Q: A tryptophan sits in a loop just beyond one strand of our target, an L,D-TPase catalytic domain-containing protein from Alphaproteobacteria.

The target's sequence is: MRPASGHRLRLTAACLLGLALAPAAGQTALADSRPPLPAMGPSLRKTVAFSTQEKTGTIIIRKQEKALYLVTGKGEALRYRISVGRDGFGWTGTVQVGAKTEWPAWRPPREMRARQPELPDMVPSGPYNPLGARALYLLRDGRDTLYRIHGTNDPSGVGFDGTSGCFRLTNTDVIDLFRRVPVGTKVVVQ

The starting design, a 64-residue minibinder, is: MKFGRNKKGQSYFYVMLDGEPVYFYLPMSKKKFEKLKKFLKERKKEMKTIENVLDLLDEFEKQQ

Backbone model:
């Protein structure tokens, strides 16, 4: 029998490549041994003039600008610098924040696991997890788009091309955005 | 697991994942949301992570 189709094919650039994830074996069962937190990185947020038809609280991502805008009203927005992964360049449209969580575990994409069978099915939060401090999960019409707005385990690259993940912020900035953005928020990806 | 609609008619549910409530807001009709509710209740043991729940939501939509 030939393998079944039916899963979305996508290229998710991942920054974790076979590097040892557990500095101490079995530490996920020993809650007292925490891995070091990833670097927070700087705040790159600015309040800017921003004319839009979108309601206050809407997120607007402008991929070519490498910017995410949270509309605050009165012709203004909070602008965050982002990195846009190769998968993020492949789509535009309107989506919603369908869920969000702090210190997410990361599931490496199926394609990556197939190429690197030593990768675990889930990577716990910590220095080897490319999602960093927060993840906001983007859905369209109730379906997972597989795109995320998330932090990073390497904040030095935020604001430049060629990063892993879809829409990556520094951990400082994604924590700030996370507290402002309720589940259900409209996200316009341009 | 709990299901609801807010005053603005937005469907939501939450699942306890690792001892924390994780909320999902889904813009869908009341009729479709009742179908989703039944679908998820039958698969309660599969919902261990956010990714598991997102996979189930995608599976539900493919069956609609």
């Amino acid at each position: 029998m030939r393998p079944a189709s039916g899963h979305r094919l996508r290229l998710t650039a991942a920054c974790l490549l076979g590097l040892a994830l557990a500095p101490a074996a079995g530490q996920t069962a020993l809650a007292d041994s925490r891995p070091p937190l990833p670097a927070m990185g700087p705040s790159l947020r600015k309040t800017v003039a921003f004319s839009t038809q979108e309601k206050t609280g809407t997120i607007i991502i402008r991929k070519q600008e490498k910017a995410l805008y949270l509309v605050t009203g009165k012709g203004e927005a909070l602008r965050y610098r982002i990195s846009v992964g190769r998968d993020g360049f492949g789509w535009t449209g309107t989506v919603q924040v369908g869920a969000k969580t702090e210190w997410p575990a990361w599931r490496p994409p199926r394609e990556m696991r197939a190429r690197q069978p030593e990768l675990p099915d889930m990577v716990p939060s910590g220095p080897y997890n490319p999602l960093g401090a927060r993840a906001l999960y983007l859905l369209r019409d109730g379906r997972d788009t597989l795109y995320r707005i998330h932090g990073t385990n390497d904040p030095s690259g935020v604001g430049f091309d060629g990063t892993s993940g879809c829409f990556r912020l520094t951990n400082t900035d994604v924590i700030d955005l996370f507290r402002r953005v309720p589940v259900g928020t409209k996200v316009v990806v341009q | 697991m709990k299901f609801g609609r807010n005053k603005k008619g937005q469907s939501y549910f939450y699942v306890m994942l690792d001892g924390e409530p994780v909320y999902f807001y889904l813009p869908m009709s009341k009729k479709k949301f009742e179908k989703l509710k039944k679908f998820l209740k039958e698969r309660k043991k599969e919902m261990k992570t956010i990714e598991n729940v997102l996979d189930l939501l995608d599976e539900f939509e493919k069956q609609q």

How should I read the effects of mutating this binder?

A: However plausible they look, the structures and binding effects are all computed, not measured. Each round starts from the best design so far and is compared with it.

Q: Would proline 27 to lysine be expected to raise or lower binding?

A: Lower it, most likely. Neither version settles into a reliable position on the target, so contacts cannot explain this loop mutation. Pro27 stays.

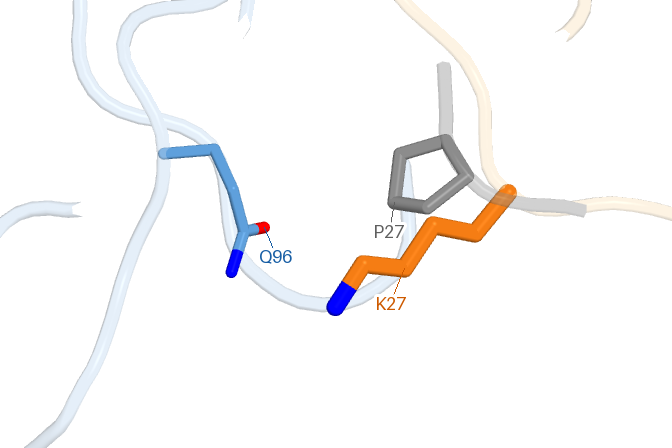
Proline 27 to lysine near target Gln96, with the old side chain gray, the new one orange and the target blue. Dashes in these pictures mark polar contacts in a single prediction; the description keeps to bonds found in a majority of the models.

Q: How would you classify tyrosine 25 to phenylalanine, glutamate 51 to leucine, leucine 54 to phenylalanine and leucine 57 to lysine together: affinity-enhancing, affinity-reducing or neutral?

A: Affinity-reducing, by prediction. These mutations in the third strand and second helix leave the binder's placement uncertain, with no contacts to interpret. None is kept.

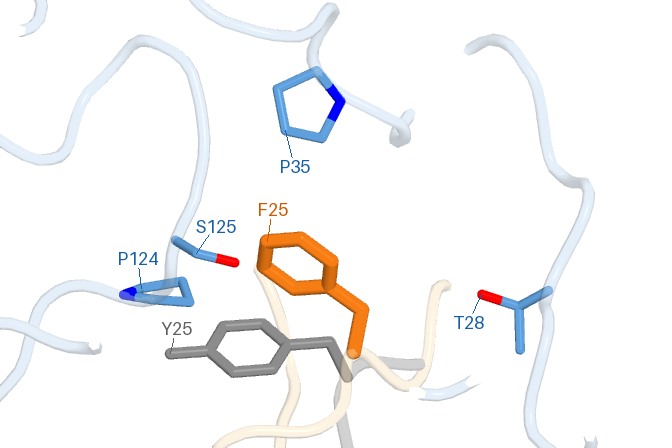
Tyrosine 25 to phenylalanine, with the old binder overlaid on the new pose, near target Thr28, Pro35, Pro124 and Ser125.

Q: Suppose we mutate tyrosine 25 to alanine. Does that make a poorer binder?

A: No, a far better one in the model. The binder now has a defined position: Ala25, in its third strand, forms a backbone-to-backbone hydrogen bond with target Gly98 and rests against target Val183. An aromatic ring probably keeps the two strands apart, whereas a methyl group fits. Ala25 is carried forward.

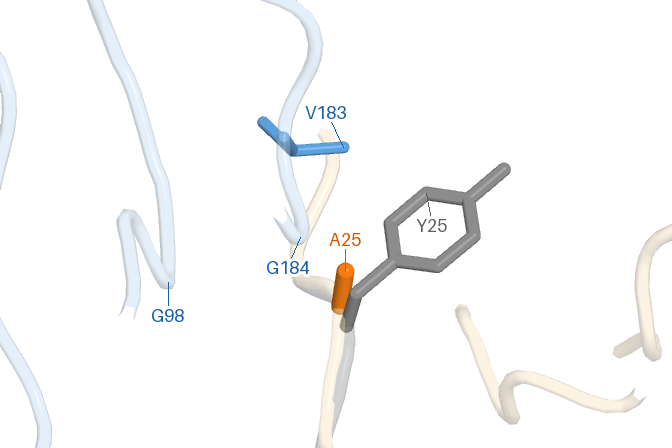
Tyrosine 25 to alanine beside target Gly98, Val183 and Gly184.

Q: Is the aspartate 58 to glutamine variant a stronger binder?

A: No, it is predicted to be much weaker. Asp58, on the binder's second helix, lies against target Arg143, while glutamine only grazes target Asp144. Binder Lys62 also loses contact with that arginine. The negative charge plausibly holds the helix there, and Asp58 stays.

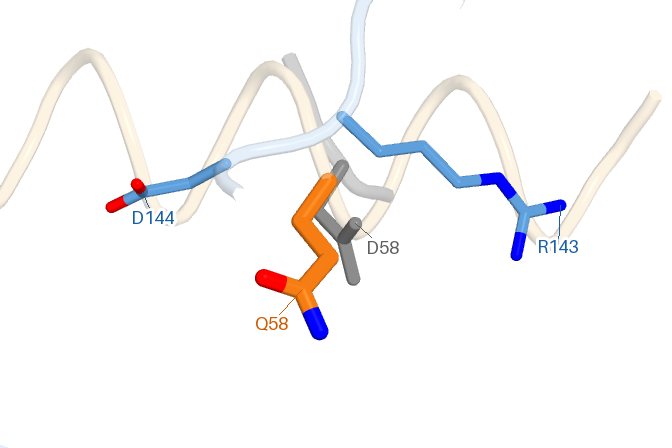
Aspartate 58 to glutamine beside target Arg143 and Asp144.

Q: Does tyrosine 23 to aspartate make the binder less effective?

A: Yes, far less effective, as modelled. Tyr23 only brushes target Gly98, Ala99, Lys100 and Val183, and aspartate loses the touch on Lys100. That hardly explains so large a drop, though aspartate's poor fit in strands may contribute. Tyr23 stays.

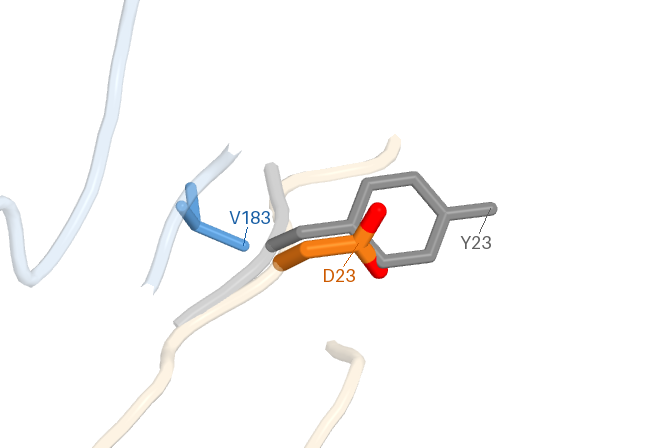
Tyrosine 23 to aspartate beside target Val183.

Q: True or false: alanine 25 to glycine would favor binding.

A: False; it is expected to disfavor binding greatly. The binder no longer docks reliably. Glycine could still offer its backbone to target Gly98, but it is more flexible and has no methyl group for target Val183. This position seems to need a small side chain, and Ala25 stays.

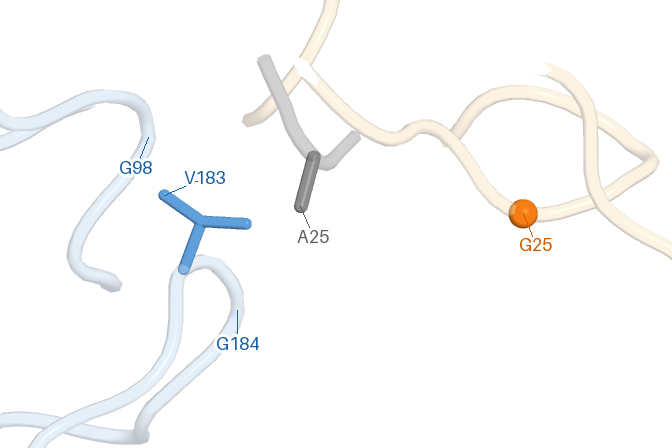
Alanine 25 to glycine, overlaid on the earlier pose, beside target Gly98, Val183 and Gly184.

Q: Would glutamine 10 to asparagine, glutamate 20 to lysine, leucine 26 to alanine and serine 29 to aspartate together raise or lower binding?

A: Raise it greatly, the prediction says. Where Gln10 skims target Val183 and Gly184, the shorter Asn10 hydrogen-bonds to the valine's backbone and sits against the glycine. Glu20 has no lasting contact, but Lys20 bonds to the backbone of target Glu102 and Trp103, presumably because its amine can donate hydrogen bonds to carbonyls. Ala26 gives up leucine's faint contact with target Leu139 and Gly142, and position 29 makes no stable contact either way.

Elsewhere, binder Asn6 gains a bond to target Val183's backbone, binder Tyr23 pairs backbones with target Lys100, and binder Ala25 settles against target Gly98. No single mutation can take the credit, and all four are carried forward.

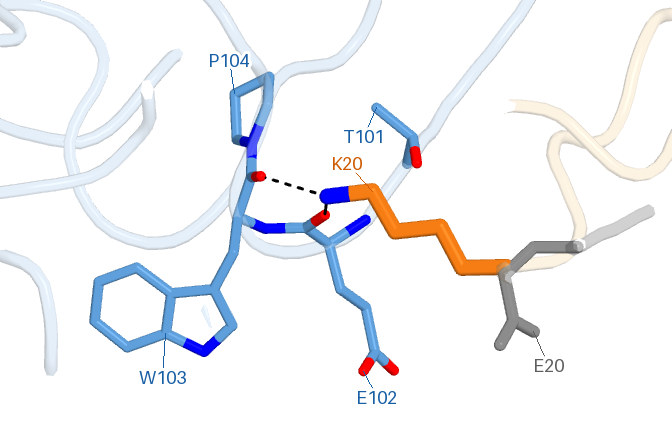
Glutamate 20 to lysine beside target Thr101, Glu102, Trp103 and Pro104.

Q: On this new background, how would you classify tyrosine 23 to aspartate?

A: Strongly affinity-reducing, by prediction. Tyr23 now shares a backbone hydrogen bond with target Lys100, and with aspartate no dependable complex emerges. Disrupted strand pairing is a plausible cause. Tyr23 stays.

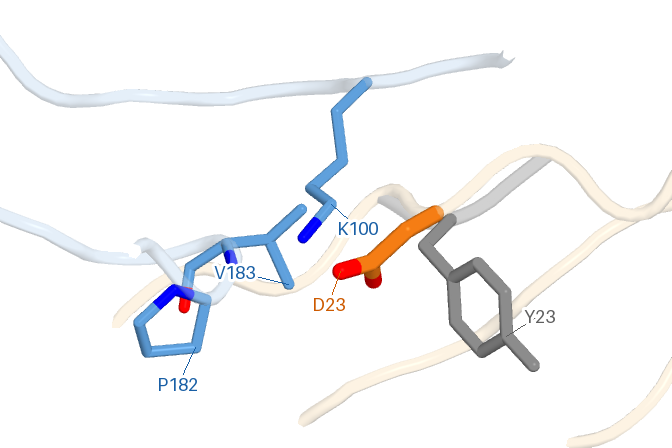
Tyrosine 23 to aspartate, overlaid on the earlier pose, beside target Lys100, Pro182 and Val183.

Q: Suppose this design carries aspartate 58 to glutamine. Is it a poorer binder?

A: Yes, a poorer one in the model. Glutamine still lies against target Arg143, but loses aspartate's salt bridge to it and its hydrogen bond to target Asp144's backbone. Other contacts rearrange, including a new salt bridge from binder Asp18 to target Arg107, apparently without compensating. Asp58 stays.

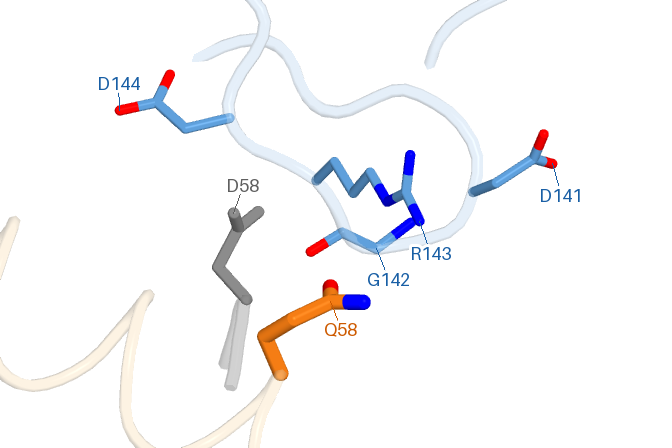
Aspartate 58 to glutamine beside target Asp141, Gly142, Arg143 and Asp144.

Q: Is the tyrosine 23 to phenylalanine variant a stronger binder?

A: No, its computed binding is far weaker. Phe23 leans on target Val183, but the backbone bond to target Lys100 disappears, as does binder Asn6's bond to that valine. Only a hydroxyl is removed, so it may help position the strand, though the contacts do not show how. Tyr23 stays.

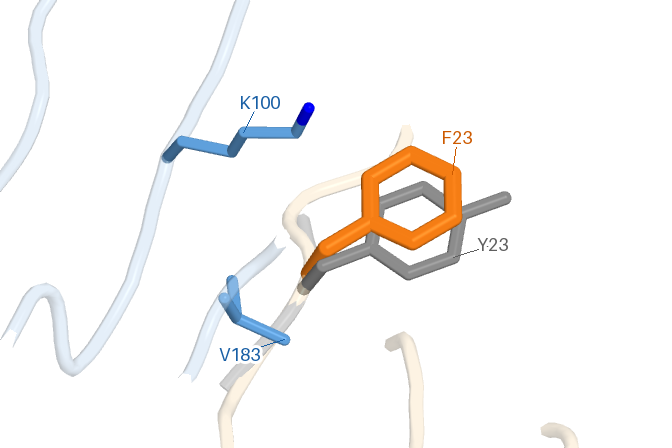
Tyrosine 23 to phenylalanine beside target Lys100 and Val183.

Q: Does proline 21 to lysine make the binder less effective?

A: Yes, less effective, as predicted. Pro21 has no persistent contact, and Lys21 adds a backbone hydrogen bond to target Thr101. However, binder Asn6, Lys20 and Leu54 lose contacts with target Val183, Glu102 and Tyr137, respectively. Proline may hold the strand in a useful shape, and it stays.

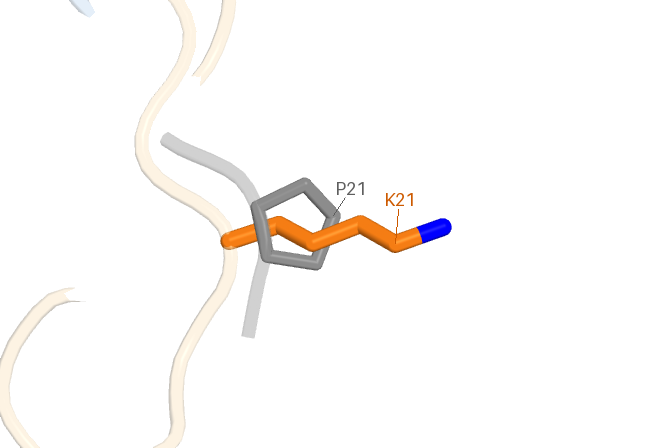
Proline 21 to lysine, with no target residue close enough to be drawn.

Q: True or false: combining tyrosine 23 to glutamate, isoleucine 50 to valine, leucine 54 to phenylalanine and aspartate 55 to glutamate would favor binding.

A: False; it is expected to disfavor binding. Glu23 keeps the backbone bond to target Lys100, and position 55 still makes no regular contact. The smaller Val50 keeps target Tyr137 but loses Thr101, while the larger Phe54 adds target Gly98 and Ala99 to leucine's contacts. Binder Asn6 and Lys20 lose their bonds to target Val183 and Glu102, so the repacking may disturb the neighboring strands. The causes cannot be separated, and nothing is kept.

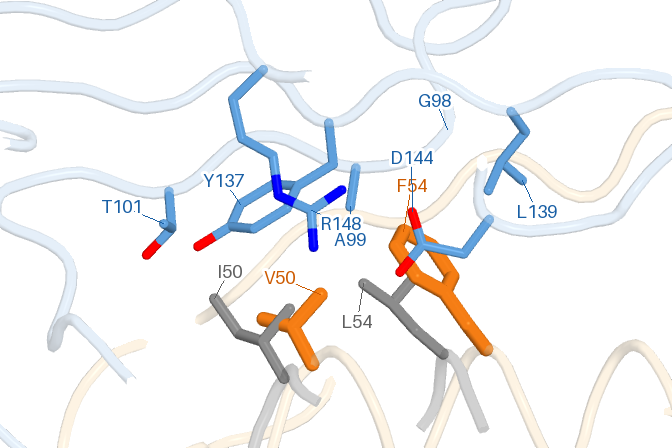
Leucine 54 to phenylalanine and isoleucine 50 to valine among target Gly98, Ala99, Thr101, Tyr137, Leu139 and Asp144.

Q: Would lysine 62 to leucine raise or lower binding?

A: Lower it sharply, according to the model. Lys62 lies against target Arg143 despite their like charges. Leucine keeps that contact and removes the repulsion, so the local chemistry does not explain the result. Farther away, binder Asn6 loses its bond to target Val183. Lys62 stays.

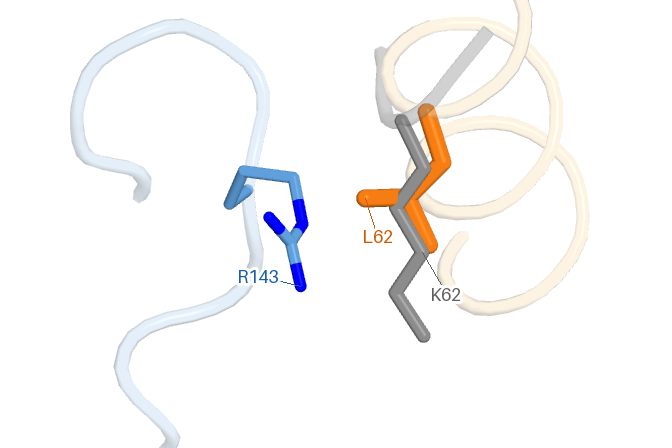
Lysine 62 to leucine beside target Arg143.

Q: How would you classify lysine 20 to glutamine, tyrosine 23 to tryptophan, threonine 49 to valine and glutamate 51 to histidine together?

A: Strongly affinity-reducing, as computed, and the binder shifts. Gln20 loses the bonds to target Glu102 and Trp103, and Trp23 trades backbone pairing with target Lys100 for contact with Val183. Position 49 moves from target Arg107 to Met122, while His51 meets target Trp106 and Arg107 without glutamate's salt bridge. Losing these polar anchors together probably matters. None of the mutations is kept.

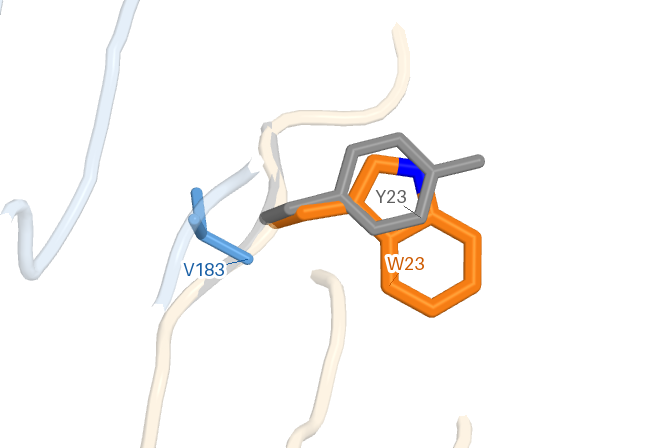
Tyrosine 23 to tryptophan, with the old binder overlaid on the new pose, beside target Val183.

Q: Suppose threonine 49 to glutamate is the only mutation. Is the binder poorer?

A: Yes, far poorer in the prediction. Thr49 rests against target Arg107, where an acid might seem welcome, yet the variant has no trustworthy placement. Threonine may help start the binder's second helix, though that is only an inference. Thr49 stays.

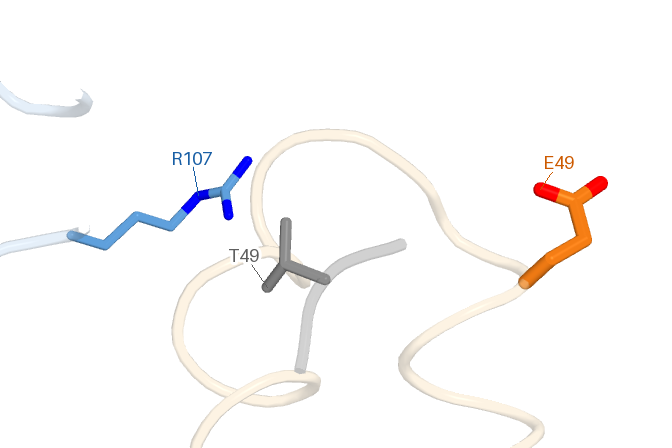
Threonine 49 to glutamate, overlaid on the earlier pose, beside target Arg107.

Q: Is a variant with lysine 20 to arginine, glutamate 51 to glycine, leucine 54 to isoleucine and glutamate 61 to glutamine stronger?

A: No, it is predicted to bind about as well. Arg20 bonds to and lies against target Trp103 but loses Glu102. Gly51 gives up target Arg107, Ile54 loses target Tyr137, and Gln61 leaves target Gly142 and Arg143. New contacts may offset this: binder Asp18 takes over the salt bridge to target Arg107, and binder Pro21's backbone bonds to target Thr101. The best design so far is unchanged.

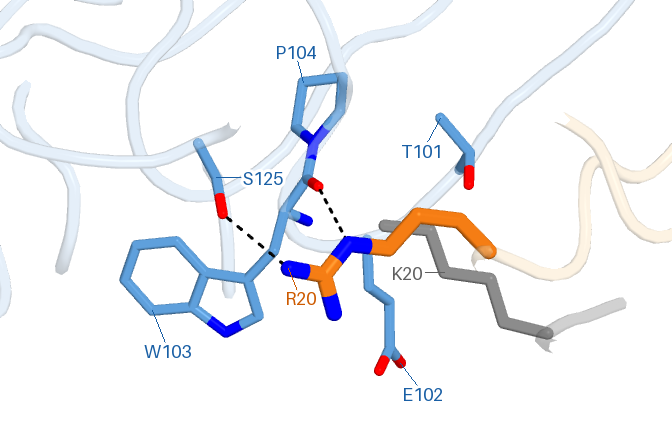
Lysine 20 to arginine beside target Thr101, Glu102, Trp103 and Pro104.

Q: Do tyrosine 23 to glutamine, phenylalanine 24 to isoleucine, leucine 54 to arginine and glutamate 61 to arginine make the binder less effective?

A: Yes, far less effective, as modelled. Gln23 preserves the backbone pairing, but Ile24 only skims target Ala99, where phenylalanine sits firmly. Arg54 exchanges leucine's packing against target Tyr137, Leu139 and Asp144 for a bond to target Gly142's backbone. Arg61 loses target Gly142 and Arg143, and binder Glu51 loses its salt bridge. Positive charges near a greasy patch and an arginine may be unwelcome, but this round isolates no mutation. None is kept.

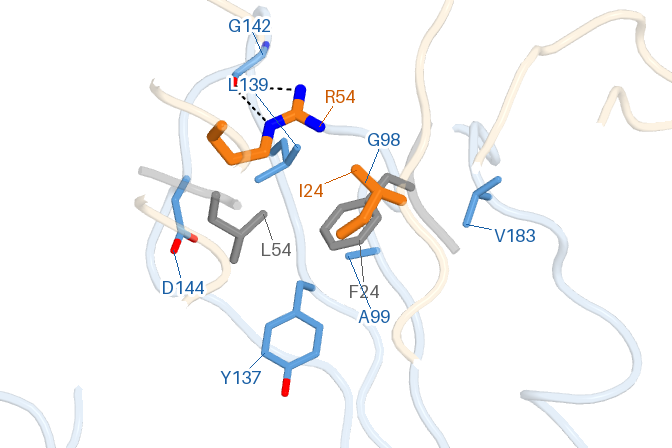
Leucine 54 to arginine and phenylalanine 24 to isoleucine among target Ala99, Tyr137, Leu139, Gly142 and Asp144.

Q: Which design is best overall?

A: The one from round seven, predicted to bind far better than the start. It carries Asn10, Lys20, Ala25, Ala26 and Asp29.

Its sequence is: MKFGRNKKGNSYFYVMLDGKPVYFAAPMDKKKFEKLKKFLKERKKEMKTIENVLDLLDEFEKQQ

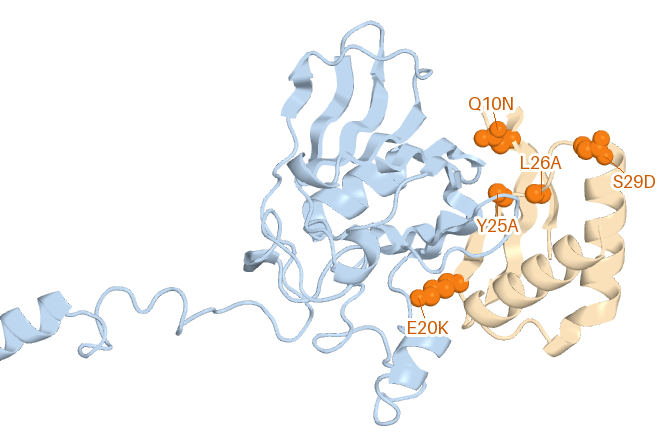
The final complex, with the target pale blue, the binder pale orange and side chains that differ from the start as orange spheres.

Q: What does this target want from a binder?

A: The predictions favor a strand that pairs with the backbone of target Gly98 and Lys100. On the binder, that means a small alanine at 25 and tyrosine at 23, with Val22 and Phe24 covering target Thr101 and Ala99. Hydrogen-bond donors flank it: binder Asn6 and Asn10 reach target Val183, and binder Lys20 reaches target Glu102 and Trp103.

On the binder's helix, they favor hydrophobic Ile50 and Leu54 against target Tyr137 and an acidic Asp58 facing target Arg143. Binder Glu51 pairs with target Arg107, though another acid may be able to fill that role.

They disfavor an aromatic ring or glycine at binder position 25, aspartate or even phenylalanine at 23, and neutral glutamine at 58. They also favor keeping binder Pro21, Thr49 and Lys62, where a new hydrogen bond, a complementary charge or a removed repulsion looks attractive but comes with weaker predicted binding.